# Mutating a nanobody against a Carboxydocella Se/S carrier-like protein

The surface this nanobody covers spans helices, strands and loops of the putative Se/S carrier protein-like domain-containing protein from Carboxydocella. The strands offer mostly hydrophobic side chains, while the helices mix hydrophobic and charged ones. All structures and binding effects here are computed rather than measured, so they may be mistaken.

Target sequence: MIRELIKLKNFCCLVFSSAQQALAAEHIVDTRALPALIIPTPRIITASCGLSLKCRLEDEATVTAVLRAEGIEPEACYICTEGQLPVLKWKGT

Starting nanobody: QVQLQESGGGLVQPGGSLRLSCAASGSDLDISKMGWYRQAPGKQREPVAISYLFGLLEYAEPVKGRFTISRDNAQNKVYLQMNSLKPEDTAVYYCWLKVFRVPPGSWGQGTQVTVSS

Computed backbone of the complex, before any changes:
Amino acid sequence: MIRELIKLKNFCCLVFSSAQQALAAEHIVDTRALPALIIPTPRIITASCGLSLKCRLEDEATVTAVLRAEGIEPEACYICTEGQLPVLKWKGT
Amino acid sequence: QVQLQESGGGLVQPGGSLRLSCAASGSDLDISKMGWYRQAPGKQREPVAISYLFGLLEYAEPVKGRFTISRDNAQNKVYLQMNSLKPEDTAVYYCWLKVFRVPPGSWGQGTQVTVSS
Repeated sequence: MIRELIKLKNFCCLVFSSAQQALAAEHIVDTRALPALIIPTPRIITASCGLSLKCRLEDEATVTAVLRAEGIEPEACYICTEGQLPVLKWKGT
Repeated sequence: QVQLQESGGGLVQPGGSLRLSCAASGSDLDISKMGWYRQAPGKQREPVAISYLFGLLEYAEPVKGRFTISRDNAQNKVYLQMNSLKPEDTAVYYCWLKVFRVPPGSWGQGTQVTVSS
């Protein structure tokens, strides 16, 4: 599962407003075994923080819901597709 | 099971340097976080430096600019280069590894670092 996610080329990228927020999210993903992985923010995405969460398109809603329940609001979510510019899926409030 | 073998602690004078090493063996090491914690007498164990996947590194504030973590994924080793050592760095240093999304993490036996005149 995680090794498949590492190789995945079409994914959702959750960006955060600070490194502190991103690492708190990584901790939740790790301890709750969510289907997401911390990565360096793709350089073509302009974000407040250089750390992001990568997940499958179908898993994004579940991952975001758990993060929000823990008090973490991602800055935005992008859809990353190999060979294309990232597409904004949503912005956090 | 993951097993951790530490080395490199010792006694040094203020301003000196030490390099800690930790060798890991076991399964799923390619999807693991590795790093160092320390525990000074009378204090709680605290993170010092952690190497996440993809070369992402995080340092505790008191050690930024003085300590450097590095990782050899081919040999499953992690290193802590400690420069400009201060008496406040005196502690038992523990190697730590956690396979991502698999509790619990694993601890080394600890190695003593003592910085004094």

Numbering is sequential along each chain and follows no antibody scheme. In the binder's CDR1 loop, D28 and D30 pair with target R3, and K33 pairs with target E26 and D30. CDR2 covers the target strand from L37 to P40, and CDR3 reaches target I2, A33 and L34. Each variant is made from the template, the best design so far, and compared with it.

## K33->W, F54->V, L56->W and K98->H

What happens when all three binding loops change together? Predicted affinity falls sharply. In the template, binder K33 and K98 form salt bridges with the target's acidic helix, while binder F54 and L56 rest on the hydrophobic strand. The variant has no reliable pose. Losing the lysine charges is a plausible cause, but no mutation can be singled out.

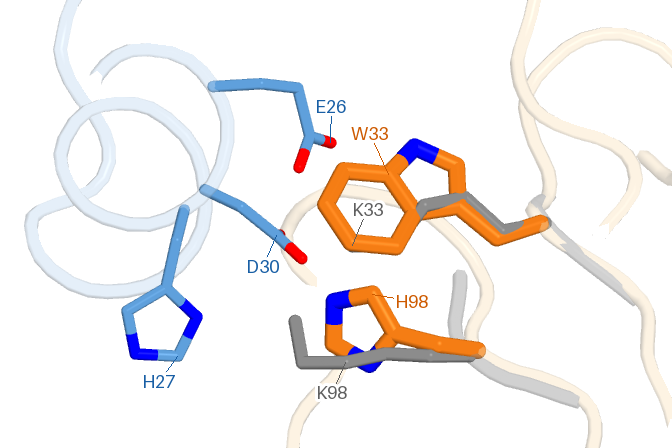
K33->W and K98->H overlaid on the template's pose near target E26, H27 and D30, with old side chains gray, new ones orange and target residues blue. In every panel, a dashed line is a polar contact in that particular model; only those that persist from model to model count as bonds in the text.

## D30->P and R101->T

How do proline and threonine fare in place of two charged residues? This is a far poorer predicted binder. Binder D30 normally pairs with target R3, and binder R101 lies against target I2, A33 and L34, hydrogen bonding to the backbone of A33 and L34. The new contacts are uncertain, but proline has no charge and threonine lacks arginine's reach.

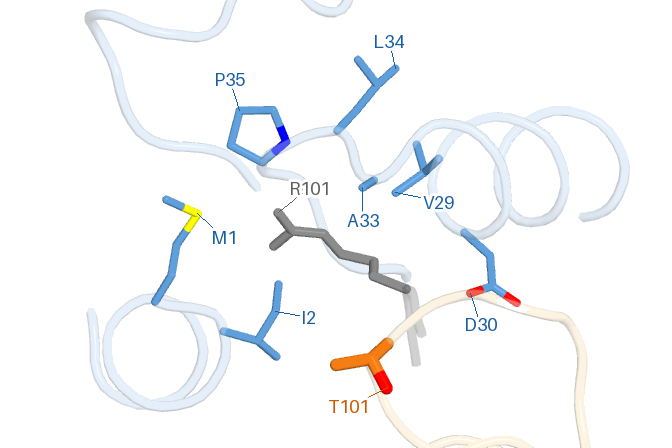
R101->T overlaid on the template's pose beside target I2, D30, A33 and L34.

## I31->L

Does swapping isoleucine for its isomer matter? The mutation is expected to hurt. Binder I31, in CDR1, sits against target I2 and R3. Leucine is similarly hydrophobic but branches farther from the backbone, so shape may matter here, although the variant cannot be placed reliably enough to tell.

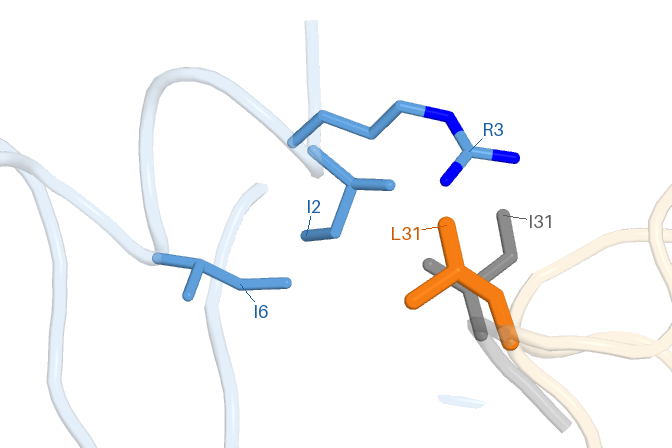
I31->L beside target I2, R3 and I6.

## K33->H, F54->Y, L56->M and R101->F

What if rings replace two basic residues while CDR2 also changes? The variant underperforms badly in silico. Histidine is mostly neutral, a weak substitute for binder K33 opposite target E26 and D30, and phenylalanine cannot donate the side-chain hydrogen bonds of binder R101. With no dependable pose, these possible costs cannot be separated from the changes over the target strand.

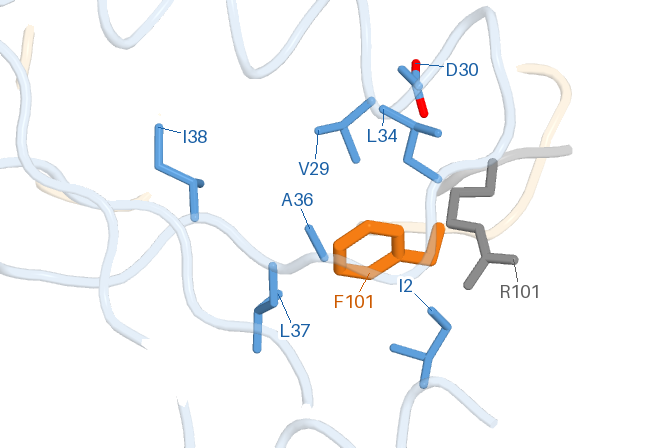
R101->F among target I2, V29, D30, L34 and L37.

## D28->P

What does proline do at CDR1 position 28? Predicted affinity falls. Binder D28 forms a salt bridge with target R3, whereas proline only grazes that arginine. The charge pair appears to be useful even with binder D30 nearby, though proline may also constrain the loop.

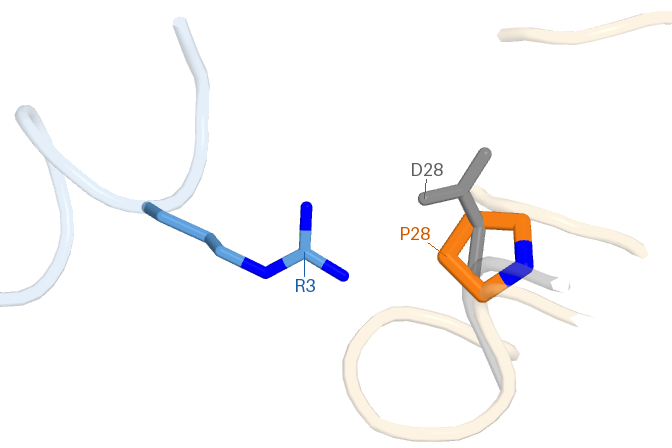
D28->P next to target R3.

## D30->Y, F54->L, L56->R and R101->N

How does the interface respond to redistributed charges? These mutations are expected to hurt a great deal. They remove an acidic partner of target R3, shorten the side chain that reaches target A33 and L34, and put arginine where binder L56 meets target I38, I39, P40 and L51. Burying a charge there is probably costly, but the pose is too uncertain to confirm it.

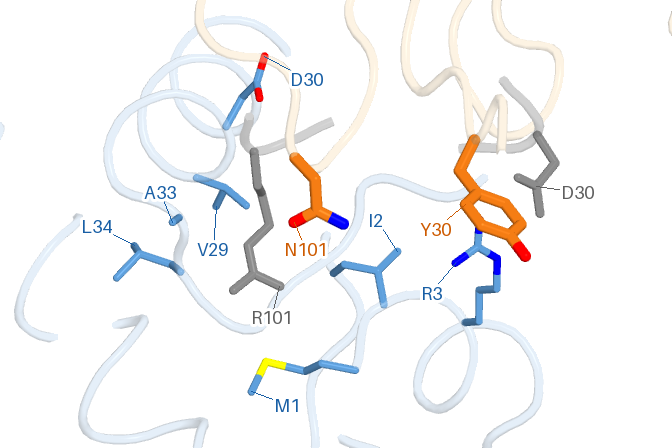
R101->N and D30->Y overlaid on the template's pose near target I2, R3, A33 and L34.

## Y52->S and R101->L

What comes of pairing serine in CDR2 with leucine in CDR3? The result is a poorer predicted binder. Binder Y52 lies against target L23 and E26, a surface serine is probably too small to cover, and leucine lacks the polar tip of binder R101. No clear pose emerges, so either mutation could be responsible.

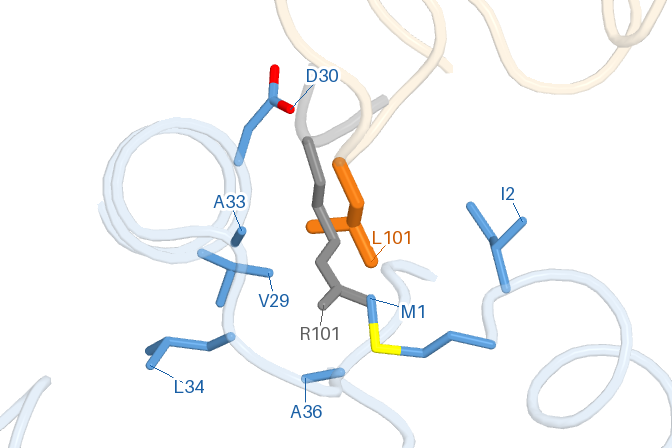
R101->L near target I2, D30, A33 and L34.

## D30->L and R101->Y

Can leucine and tyrosine stand in for aspartate and arginine? Together they underperform in silico. Leucine cannot reproduce the salt bridge from binder D30 to target R3, and tyrosine may not match the hydrogen bonds from binder R101 to the target loop. This is chemical inference, since the variant's placement is unresolved.

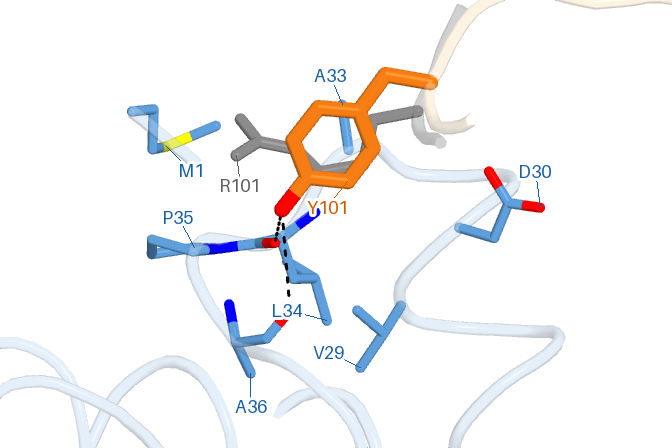
R101->Y beside target D30, A33, L34 and P35.

## F100->A

How much does the aromatic ring in CDR3 contribute? Predicted affinity is essentially unchanged without it. Binder F100 touches target I2, D30 and L37, while alanine reaches only I2. Binder R101 gains a hydrogen bond to the backbone of target A36, which may offset the loss. The starting design remains the template.

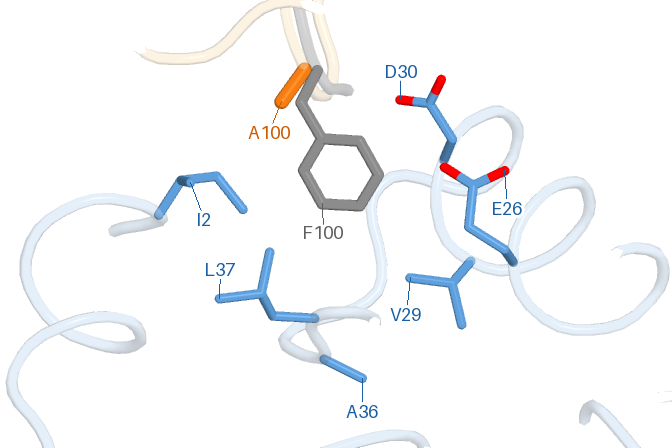
F100->A among target I2, D30, A36 and L37.

## F54->M

What about a flexible side chain in place of CDR2's phenylalanine? Predicted affinity rises, and F54->M enters the template. Methionine keeps the ring's contacts with target I6, L37 and I39 but gives up P40, while binder Y52 gains contact with target I38. An unbranched hydrophobic chain may let the loop settle more comfortably against the strand.

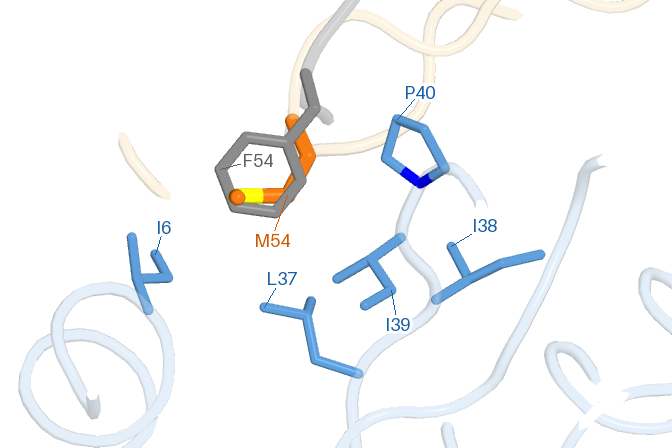
F54->M against target I6, L37, I38, I39 and P40.

## R101->L

What does leucine at position 101 do on its own? It underperforms the new template in silico. Leucine still touches target A33 and L34, but loses arginine's contact with target I2 and its hydrogen bonds to target D30, A33 and L34. Binder F100 also parts from target V29. In this template, hydrophobic contact alone seems not to repay those losses.

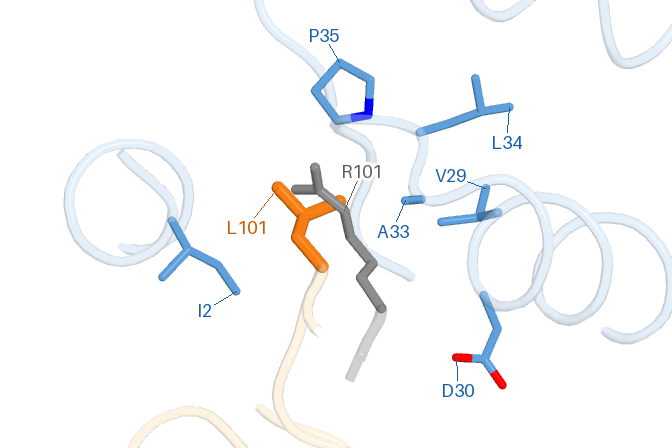
R101->L beside target I2, V29, D30, A33 and L34.

## S32->H and R101->L

Does adding histidine in CDR1 change that answer? No, this pair is also expected to hurt. Binder S32 has no lasting target contact, whereas H32 meets target I2 and L37, and binder L101 spreads over target M1, A33, L34 and P35. The pose shifts, bringing binder D30 and L53 onto target I2. Meanwhile, target R3 loses its salt bridges to binder D28 and D30 and its contact with binder I31, which may outweigh the gains.

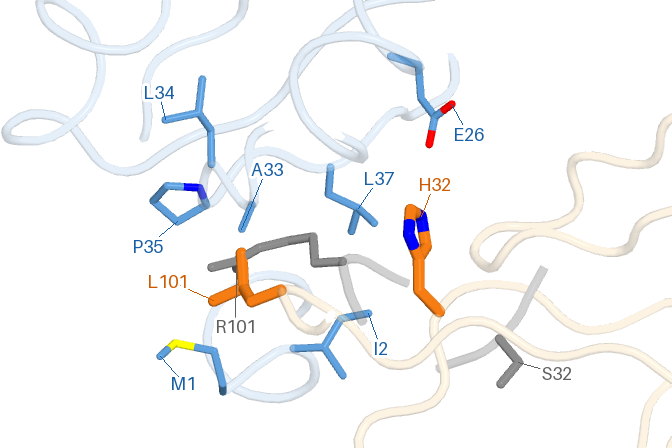
R101->L and S32->H near target M1, I2, L34, P35 and L37.

## L53->V and E58->Q

How does CDR2 fare with a shorter side chain and one less charge? The variant is a better predicted binder, and both mutations carry forward. Binder L53 touches target L37, while valine touches target I6 as well, and binder F100 gains target A36. Glutamine at 58 keeps glutamate's contact with target L23. Valine may fit more snugly, or a neutral amide may better suit a hydrophobic neighbor, but neither effect is isolated.

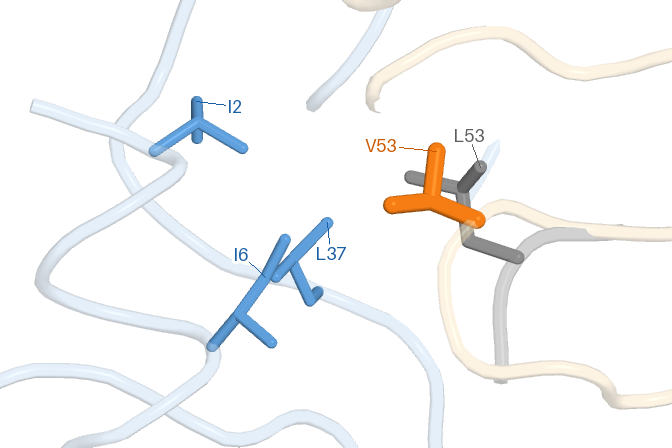
L53->V beside target I2, I6 and L37.

## S32->H, L56->V, R101->L and P104->D

What if the histidine and leucine return alongside L56->V and P104->D? This combination outperforms the template in silico and replaces it. Binder L56 touches only target I38 and L51 at this stage, and valine adds I39 and P40. Binder L101 stays against target A33 and L34, without arginine's hydrogen bonds or its contact with target I2. Neither H32 nor D104 of the binder engages the target consistently.

Elsewhere, binder F100 trades target V29 and D30 for P35, and binder V53 loses target L37. Broader coverage of the strand may contribute to the gain, but the contacts do not fully explain it. Evidently R101 can be replaced in some sequence contexts.

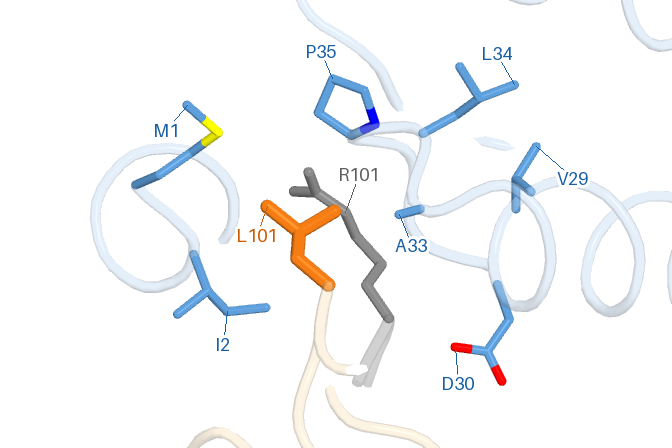
R101->L near target I2, A33, L34 and P35.

## V56->I

Does one more carbon at position 56 make a difference? Predicted affinity holds about level, so the template keeps valine. Both side chains contact target I38, I39, P40 and L51. Binder L101 picks up target P35, while binder M54 loses target L37. This patch seems to accept either beta-branched hydrophobic residue.

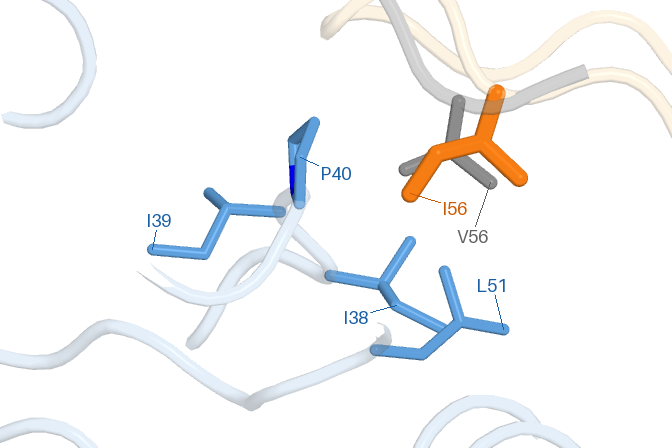
V56->I against target I38, I39, P40 and L51.

## D28->F and L101->E

What happens when CDR1 loses an acid and CDR3 gains one? Predicted affinity drops, and neither mutation is kept. The salt bridge from binder D28 to target R3 disappears, as does the contact of binder L101 with target A33 and L34, and neither replacement finds a stable partner. Binder I31 also loses target I2 and R3, and binder Y52 loses target L23. Both new residues seem mismatched: a ring opposite a charge, and an acid opposite a nonpolar loop.

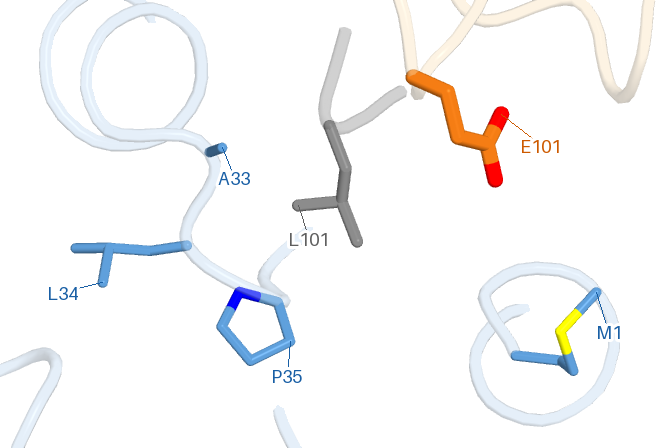
L101->E near target M1, A33, L34 and P35.

## The final design

The best design carries S32->H, L53->V, F54->M, L56->V, E58->Q, R101->L and P104->D. It is a far better predicted binder than the starting nanobody, and its interface is modelled with confidence.

Final sequence: QVQLQESGGGLVQPGGSLRLSCAASGSDLDIHKMGWYRQAPGKQREPVAISYVMGVLQYAEPVKGRFTISRDNAQNKVYLQMNSLKPEDTAVYYCWLKVFLVPDGSWGQGTQVTVSS

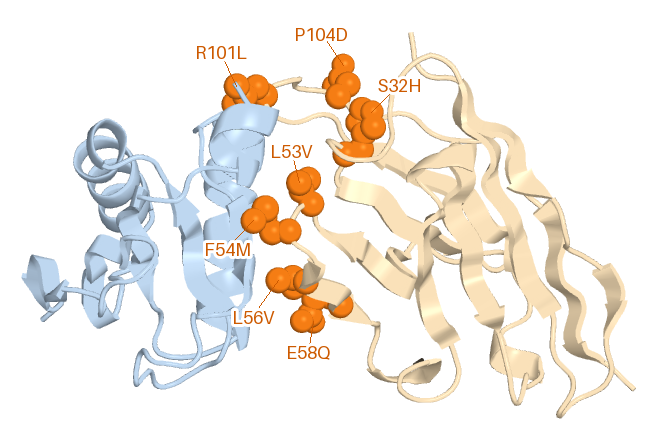
The whole final complex, with the target pale blue, the binder pale orange and side chains that differ from the start as orange spheres.

## What this target wants from a binder

The predictions favor medium or compact hydrophobic residues in CDR2. Binder V53 meets target I6, M54 covers target I6, L37 and I39, and valine or isoleucine at 56 covers target I38, I39, P40 and L51. Beside them, binder Y52 and Q58 rest on target L23.

Around this patch, they favor complementary charges: aspartates at binder 28 and 30 for target R3, and lysines at binder 33 and 98 for the helix bearing target E26 and D30. Only D28 is tested alone, so the case for the others is less direct. At binder 31, isoleucine is preferred to leucine.

In CDR3, binder F100 touches target I2, L5, P35 and L37, although alanine does about as well in the starting design. Binder position 101 suits a side chain that can lie along target A33 and L34. Arginine does so, and leucine is favored only as part of the final combination.

The predictions argue against removing the charge partners of target R3 or the acidic helix, and against arginine at binder 56 or glutamate at binder 101, though most of these warnings come from combined mutations. They also discourage gaining new contacts at the cost of existing salt bridges.